Mutating a minibinder against a clostridial DUF3846 protein

The target is a DUF3846 domain-containing protein from Clostridia.

Target sequence: MNNTIPFHSATHAPQITVDVNILSMLKQAASCLTEMASENVYLAAIGPDMELTIIMEEDAPSVLPCFDEGDALISVKGAPLFISYNPAQVLKLAGKRYLTGPVIFYRTDGHSTIVSLTVEDIYRFQTYLEDHSTTLMADGQKLTCICID

Starting minibinder: RLRVRYLGKLTPRALEVFRDLRAEAYRLARRSSGAVARRYFEIADDADPESNSLDGAINFPEALADLVGVPF

Folding the sequences together gives this model.
């Protein structure tokens, strides 16, 4: 959100008498959020409940212990976006692979440096999950997982 | 659509700023009535800066700006 206030005033007073204190407080809050966004690298994690959670990069190994190994990755076509998973938590069924464990979605700068996800990246991963989530039955229990084939 | 959560904590400075903004929203709620008051209470209640989840806090300034009638 930018700081420009675009008014189309056909009225005289009441719509421009905004409390100056509240405007200052809102600007401070916006500054804090901007600083937090620029000072940290944000990734997305998917847990067993299929909830997309935004996390800091420093927390990635707590969610996915093998994250730093870099071996189990799926690249997203046409973008520097990646899906990191645990290769020990993959189910193969009928010629398809299903991720059954924690998953991390992240962006790079086009090289090896991880950078924060954008809002558009988050929407793209939400769409990916909507298109690739499935529920399998294993020994009478529902197993929600991500089909990657 | 799948839910998106934001986990983490506000920095100490941001925590102070968000506590103050939340208190102001409650003050506006008490001076309002009907649906407007309920909306102020809703966004302020949802914006707990001490929460393990930042969902409410991240969206709070924009929601409040909308209720007050300013761009954000």

The structures and effects on binding described here come from prediction, so they are presumably sensible guesses, but none has been measured.

The first trial changes the starting binder from Y to W at position 6 and from R to K at position 13. Predicted binding is weaker. Binder Y6, in a loop, rests against target I54, and R13, in the first helix, forms a salt bridge with target E35. Lysine keeps the charge with a shorter reach, while tryptophan needs more room. Either could matter, but the variant has no reliable pose to inspect. The starting design remains the baseline.

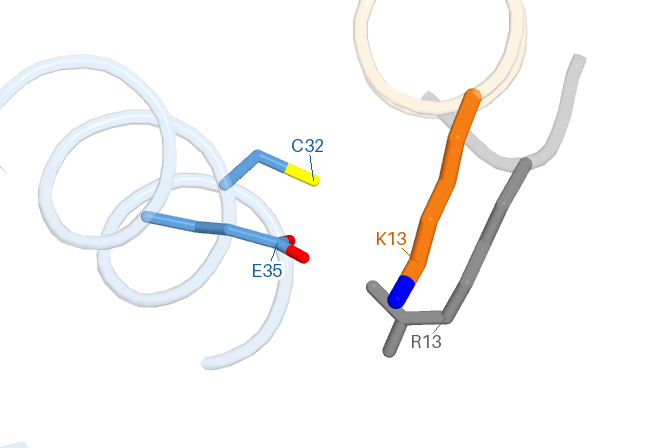
R to K at binder position 13, with the old side chain in gray, the new one in orange, and target C32 and E35 in blue. These views use one predicted model apiece and draw its polar contacts as dashes; the discussion ignores those that don't recur across predictions.

Next come L to M at position 21 and A to F at position 57, and the pair comes out ahead in the prediction. Binder M21 lies against target M25 and L26, as the leucine did. In the third helix, A57 had no lasting contact, whereas F57 reaches target A29, C32 and L33. A large ring covering this hydrophobic patch is a plausible source of the gain, though the methionine may contribute and other contacts also rearrange. Both mutations enter the baseline.

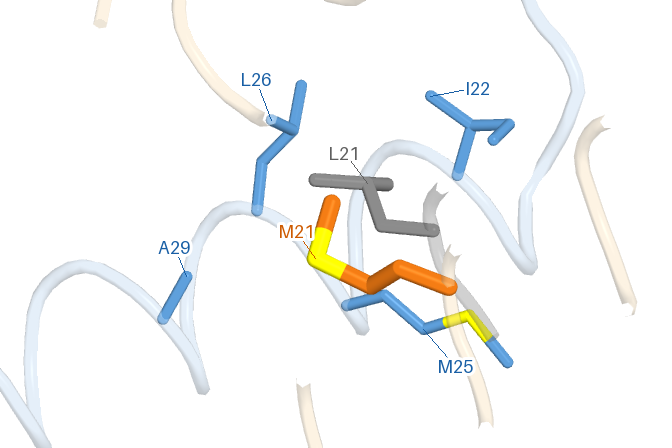
L to M at binder position 21, with target I22, M25, L26 and A29.

Trial 3 combines D to I at position 20 with A to L at position 65. It ranks far worse in predicted binding. Binder D20 only grazes target M25, while A65, in the third helix, sits against target L26. Leucine may be too large for a space that alanine already fills, but without a dependable pose this remains a guess. Neither mutation is kept.

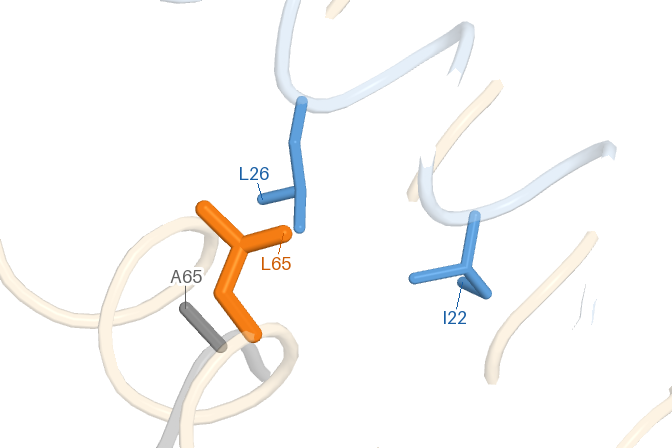
A to L at binder position 65, overlaid on the baseline pose, with target I22 and L26.

With L to Q at position 2 and L to E at position 7, predicted binding is stronger. Both loop positions keep their backbone hydrogen bonds, binder Q2 to target Q126 and binder E7 to target I54. E7 also lies along target T53 and I55, although binder R5 loses its backbone bond to target L52. Polar side chains may suit these sites if they are partly exposed, but the contacts do not clearly explain the gain. This variant becomes the baseline.

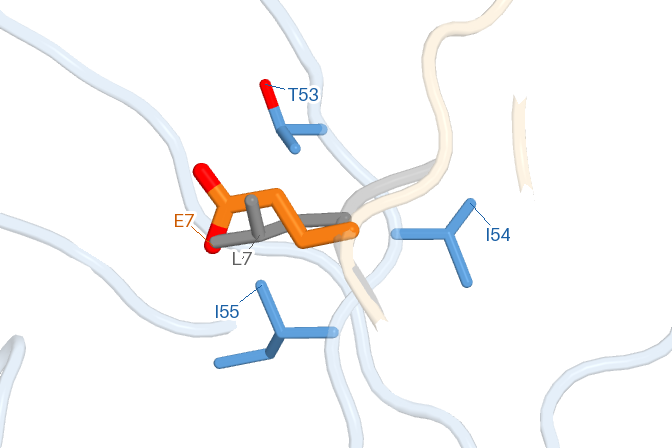
L to E at binder position 7, with target T53, I54 and I55.

Trial 5 makes L to Q at position 28 and A to E at position 63, a combination computed to be favorable. Binder L28, in the first helix, touched target D19 and I22; glutamine keeps only I22. Position 63 has no persistent target contact before or after, and binder R27 loses a salt bridge to target D19. The contacts thus offer little explanation, though a polar residue may be more comfortable than leucine near an aspartate. Both mutations are carried forward.

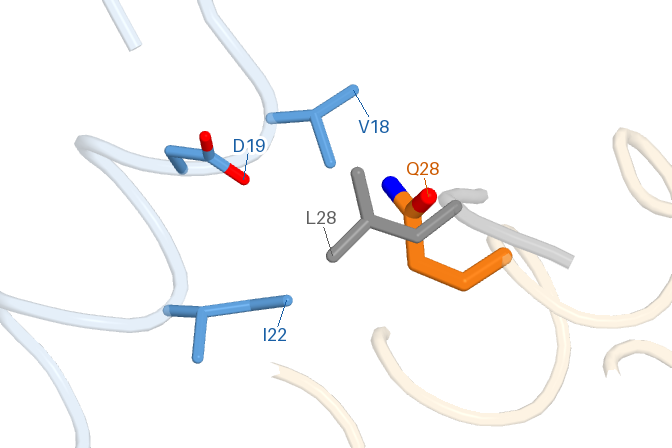
L to Q at binder position 28, with target V18, D19 and I22.

R to F at position 5, together with A to L at position 65, falls far behind in the prediction. Binder R5 pairs its backbone with target I54 in a strand, and A65 meets target L26. No trustworthy pose emerges. Leucine at 65 has now lost with different partners, which casts suspicion on it without clearing the phenylalanine. The baseline stands.

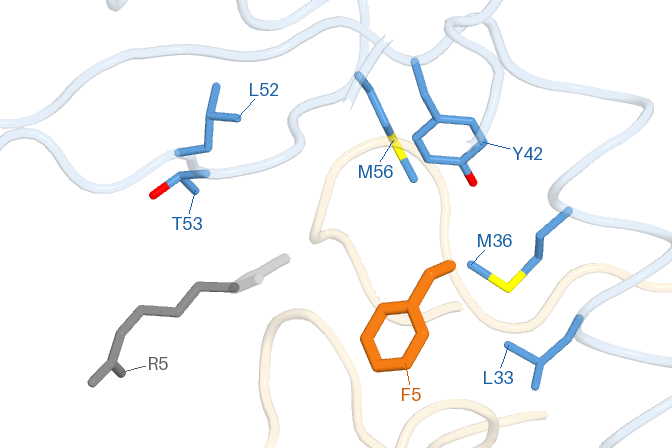
R to F at binder position 5, overlaid on the baseline pose, with target residues including Y42, L52 and T53.

Trial 7 introduces E to A at position 7 and G to Q at position 8. Predicted binding is much weaker. Binder E7 lies on target T53 and bonds to the I54 backbone, while G8 just brushes target M56. Alanine offers less surface, and replacing glycine restricts how the loop can bend. Both are possible causes, since the variant cannot be placed reliably, and both are dropped.

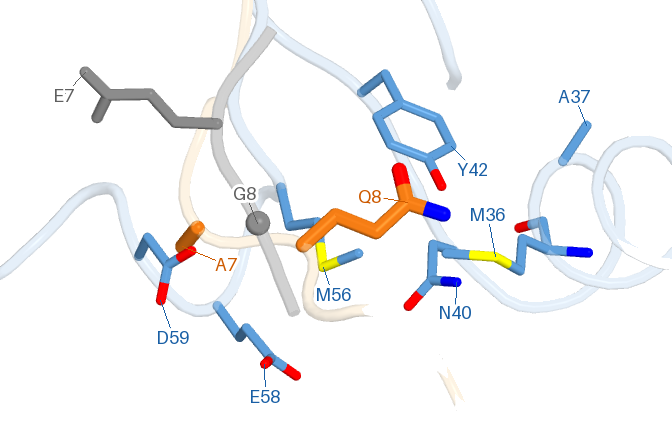
E to A at binder position 7 and G to Q at position 8, overlaid on the baseline pose, with target residues including M36, Y42 and M56.

The next pair, A to V at position 65 and F to V at position 72, is computed to be strongly unfavorable. Binder A65 touches target L26, and the terminal F72 spreads across target L26, A29, A30 and L33. Valine probably cannot cover what that ring covers, and its branched side chain suits a helix less well than alanine does. The resulting pose is uncertain, and the baseline is unchanged.

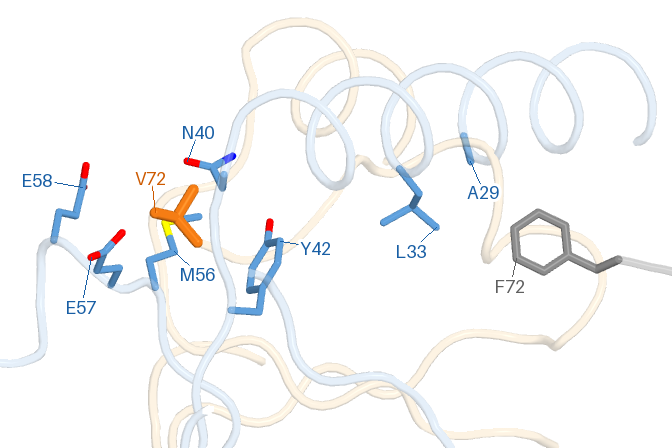
F to V at binder position 72, overlaid on the baseline pose, with target residues including A29 and L33.

In trial 9, Q to F at position 2 accompanies M to L at position 21, and the design ranks far worse in the prediction. In the baseline, binder Q2 now only skims target Q126, while M21 meets target M25 and L26. No credible pose results. Leucine at 21 made those same contacts in the starting design, so the loss may reflect the ring at 2 or a need for flexible methionine in the altered interface. The pair is discarded.

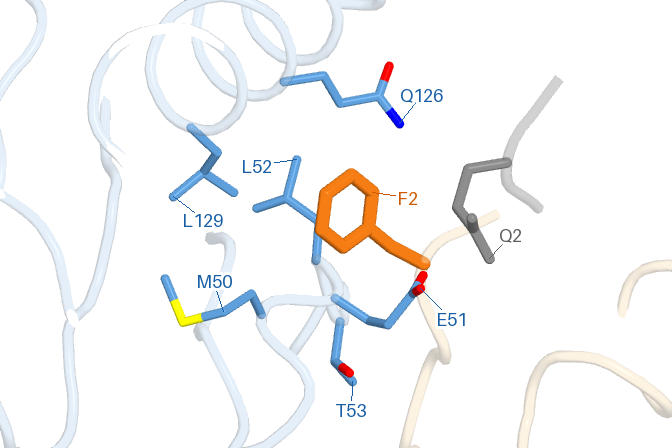
Q to F at binder position 2, overlaid on the baseline pose, with target residues including L52, Q126 and L129.

D to N at position 20 and L to F at position 64 leave predicted binding much weaker. Binder D20 was at the fringe of target M25, and L64 rested on target I22. The binder shifts, and neither new residue holds a contact. Perhaps the ring does not fit where leucine did, although the lost charge could also matter. Neither is retained.

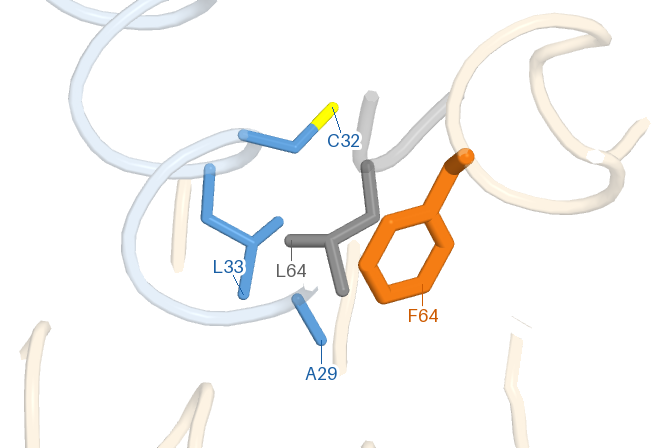
L to F at binder position 64, with the old binder overlaid on the new pose, beside target A29, C32 and L33.

Trial 11 pairs R to T at position 5 with E to N at position 7. It comes out well behind in the prediction. Both original binder residues form backbone hydrogen bonds with target I54, and E7 also leans on target T53. Such bonds need no particular side chain in principle, but shorter residues may support the pairing less well. With no reliable pose to check, the cause is open, and the baseline stays.

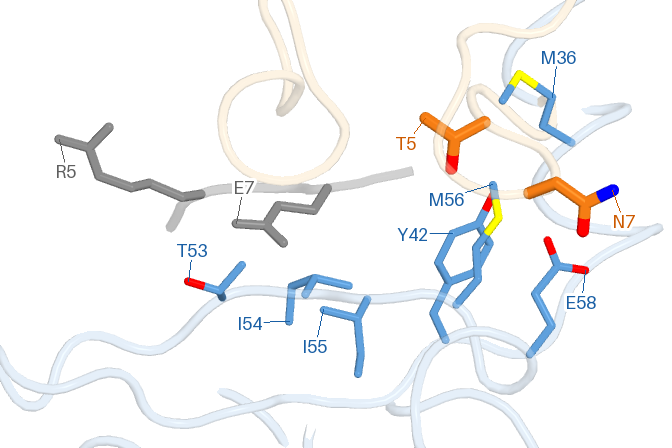
R to T at binder position 5 and E to N at position 7, overlaid on the baseline pose, with target residues including T53, I54 and I55.

R to N at position 3 with K to M at position 9 is computed to be highly unfavorable. These loop residues make only glancing contact, binder R3 with target E51 and binder K9 with target M36. Each mutation removes a positive charge, which might matter against an acidic target, but such slight contacts do not explain the loss of a dependable pose. Both are set aside.

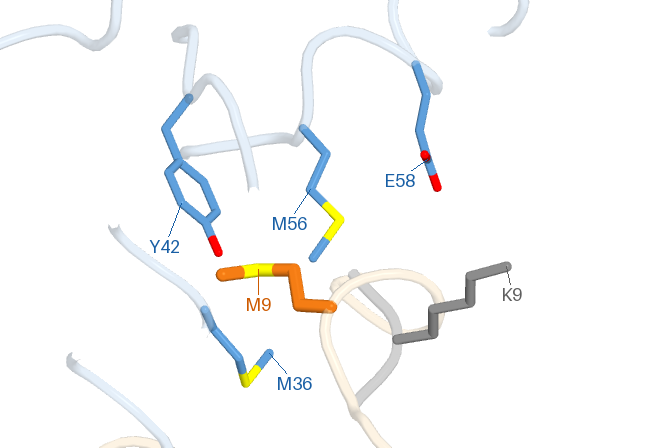
K to M at binder position 9, overlaid on the baseline pose, with target M36, Y42, M56 and E58.

For E to D at position 7 and A to F at position 14, predicted binding is far weaker. Binder E7 runs along target T53 and I54, and A14, in the first helix, faces target C32. Aspartate keeps the charge but shortens the side chain, while phenylalanine could crowd the target helix. The pose is too uncertain to separate these ideas, and the baseline holds.

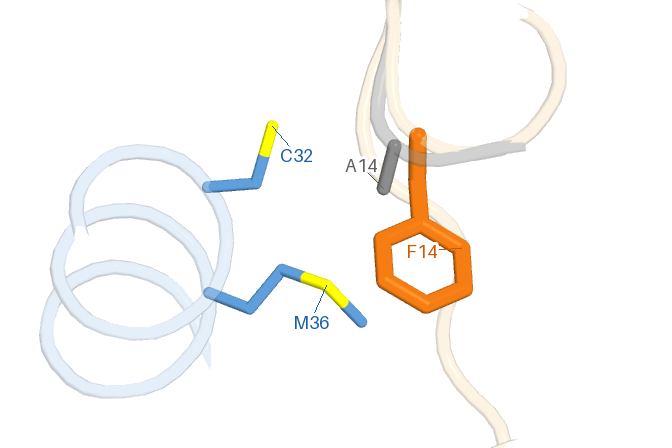
A to F at binder position 14, overlaid on the baseline pose, with target C32 and M36.

Trial 14 changes Y to I at position 6 and E to F at position 24, and ranks much worse in predicted binding. Binder Y6 covers target I54, and E24, in the first helix, lies against target N21, I22 and M25. Both replacements remove polar groups and change shape, which may spoil the fit, though no convincing pose shows how. Neither goes forward.

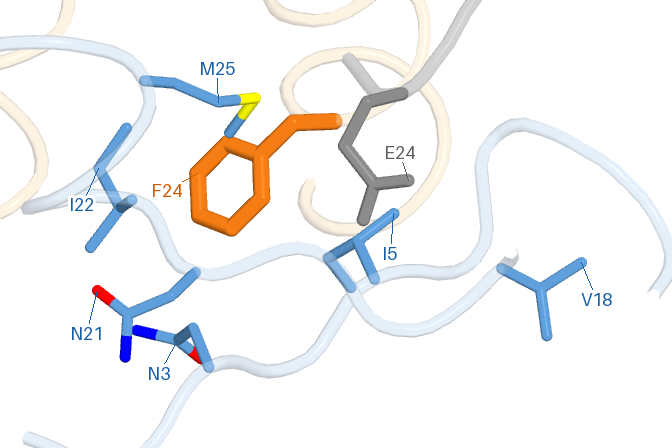
E to F at binder position 24, with target residues including N21, I22 and M25.

With K to P at position 9 and P to L at position 61, the design comes out ahead in the prediction. Binder P9 grazes target M36 as lysine did, and L61 keeps the contact with target A29. Elsewhere, binder E24 gains a hydrogen bond to target N21 and binder L54 reaches target Y42, while binder A14 and F57 lose target C32 and binder F72 loses target A29. Proline may stiffen the loop, and removing it from the third helix may steady that helix. The two effects cannot be separated, and both mutations join the baseline.

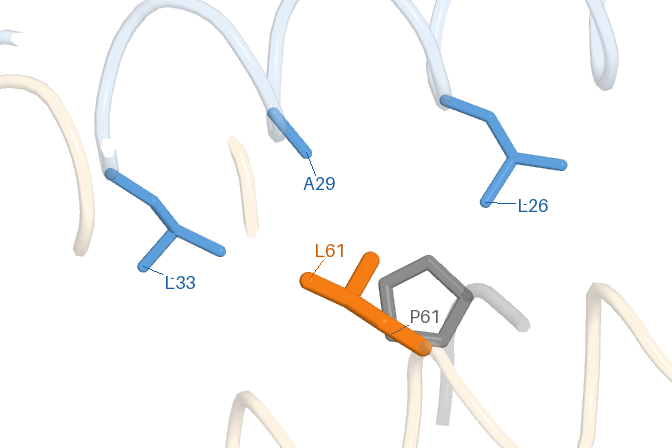
P to L at binder position 61, with target L26, A29 and L33.

Trial 16, D to W at position 20 and E to Y at position 24, gives much weaker predicted binding. Binder W20 reaches target N21 and M25, more than aspartate did, but Y24 trades those residues for target D19, keeping I22 and losing the hydrogen bond to N21. The binder shifts, and its R1, Q2 and V4 let go of target Y123, Q126 and I54, respectively. The new local contacts seem to come at the expense of the overall fit, so the baseline is kept.

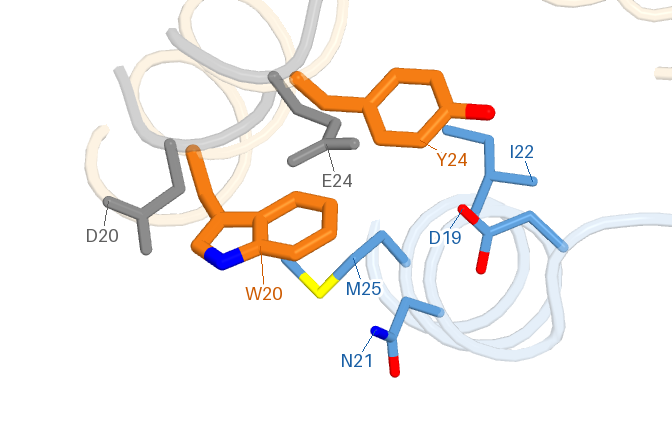
E to Y at binder position 24 and D to W at position 20, with the old binder overlaid on the new pose, beside target D19, N21, I22 and M25.

V to D at position 4 and R to S at position 31 put the design far behind in the prediction. Binder V4 nestles against target L52 and I54, whereas R31 scarcely meets target M1. Placing a charge against those hydrophobic strand residues is the likelier problem, though the paired mutation and an unreliable pose leave this unproven. Both are rejected.

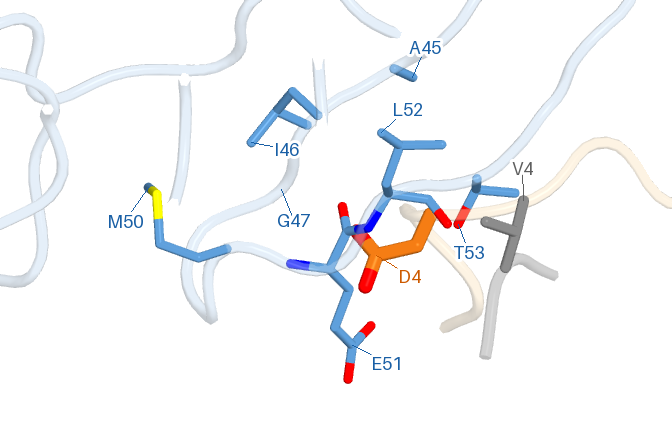
V to D at binder position 4, overlaid on the baseline pose, with target residues including E51, L52 and T53.

Trial 18 makes Y to F at position 6 and Q to M at position 28, which together are computed to be strongly unfavorable. Binder F6 still rests on target I54, while M28 touches target D19 in place of I22. Binder L54 loses target Y42, although binder R5 and A14 gain contacts. The tyrosine hydroxyl or the glutamine amide may matter, but the contacts do not account for so large a drop. The baseline is unchanged.

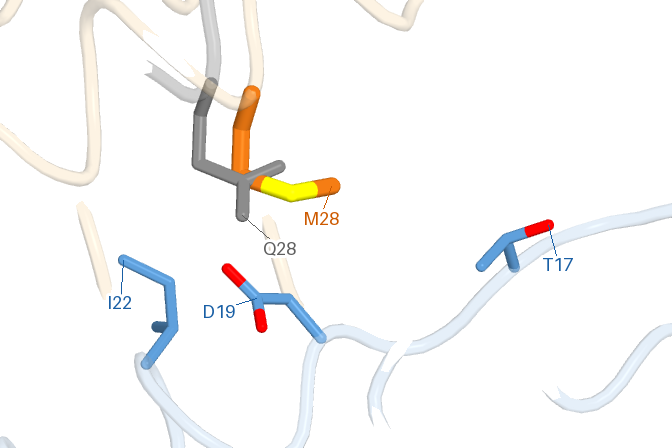
Q to M at binder position 28, with target T17, D19 and I22.

The best design overall is the one from trial 15, which ranks far better than the start in predicted binding and has a confidently modelled interface. It carries Q2, E7, P9, M21, Q28, F57, L61 and E63.

Final minibinder: RQRVRYEGPLTPRALEVFRDMRAEAYRQARRSSGAVARRYFEIADDADPESNSLDGFINFLEELADLVGVPF

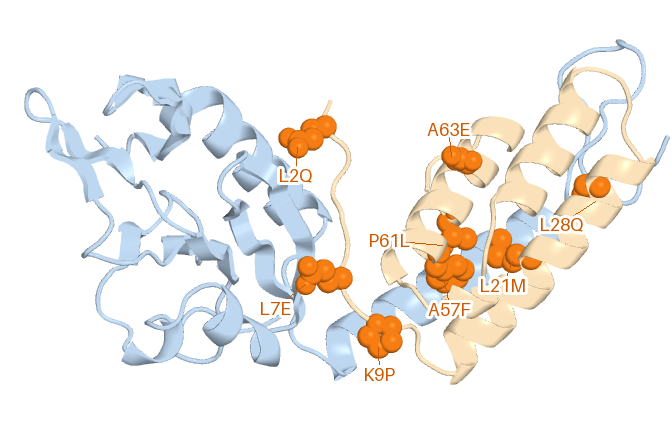
The final complex, with the target in pale blue, the binder in pale orange, and side chains that differ from the start as orange spheres.

The predictions favor a binder that pairs with the target's strand and covers its hydrophobic helix. Along the strand, binder R5 and E7 make backbone hydrogen bonds, R5 with target L52 and I54 and E7 with I54, and R5 adds a salt bridge to target E51. The favored designs keep long side chains at both positions, with hydrophobic V4 and aromatic Y6 against target I54. Nearby, binder R1 and Q2 hold target Y123 and Q126.

On the helix, the predictions favor nonpolar side chains at binder V17, M21, L54, F57, I58, L61, L64, V68, V70 and F72, covering the target face from I22 to M36, with small alanines at 14 and 65. Polar residues suit the rim: binder R13 pairs with target E35, E24 and Y40 hydrogen bond to target N21 and D19, and Q28 lies beside target I22.

The predictions argue against extra bulk at binder positions 14, 64 and 65, rings at 2 and 24, a charge at 4, shorter residues at 5, 7 and 72, and replacing Y6 or D20. Every mutation was tried with a partner, so these preferences are inferences, best supported where a position fares the same way in different combinations.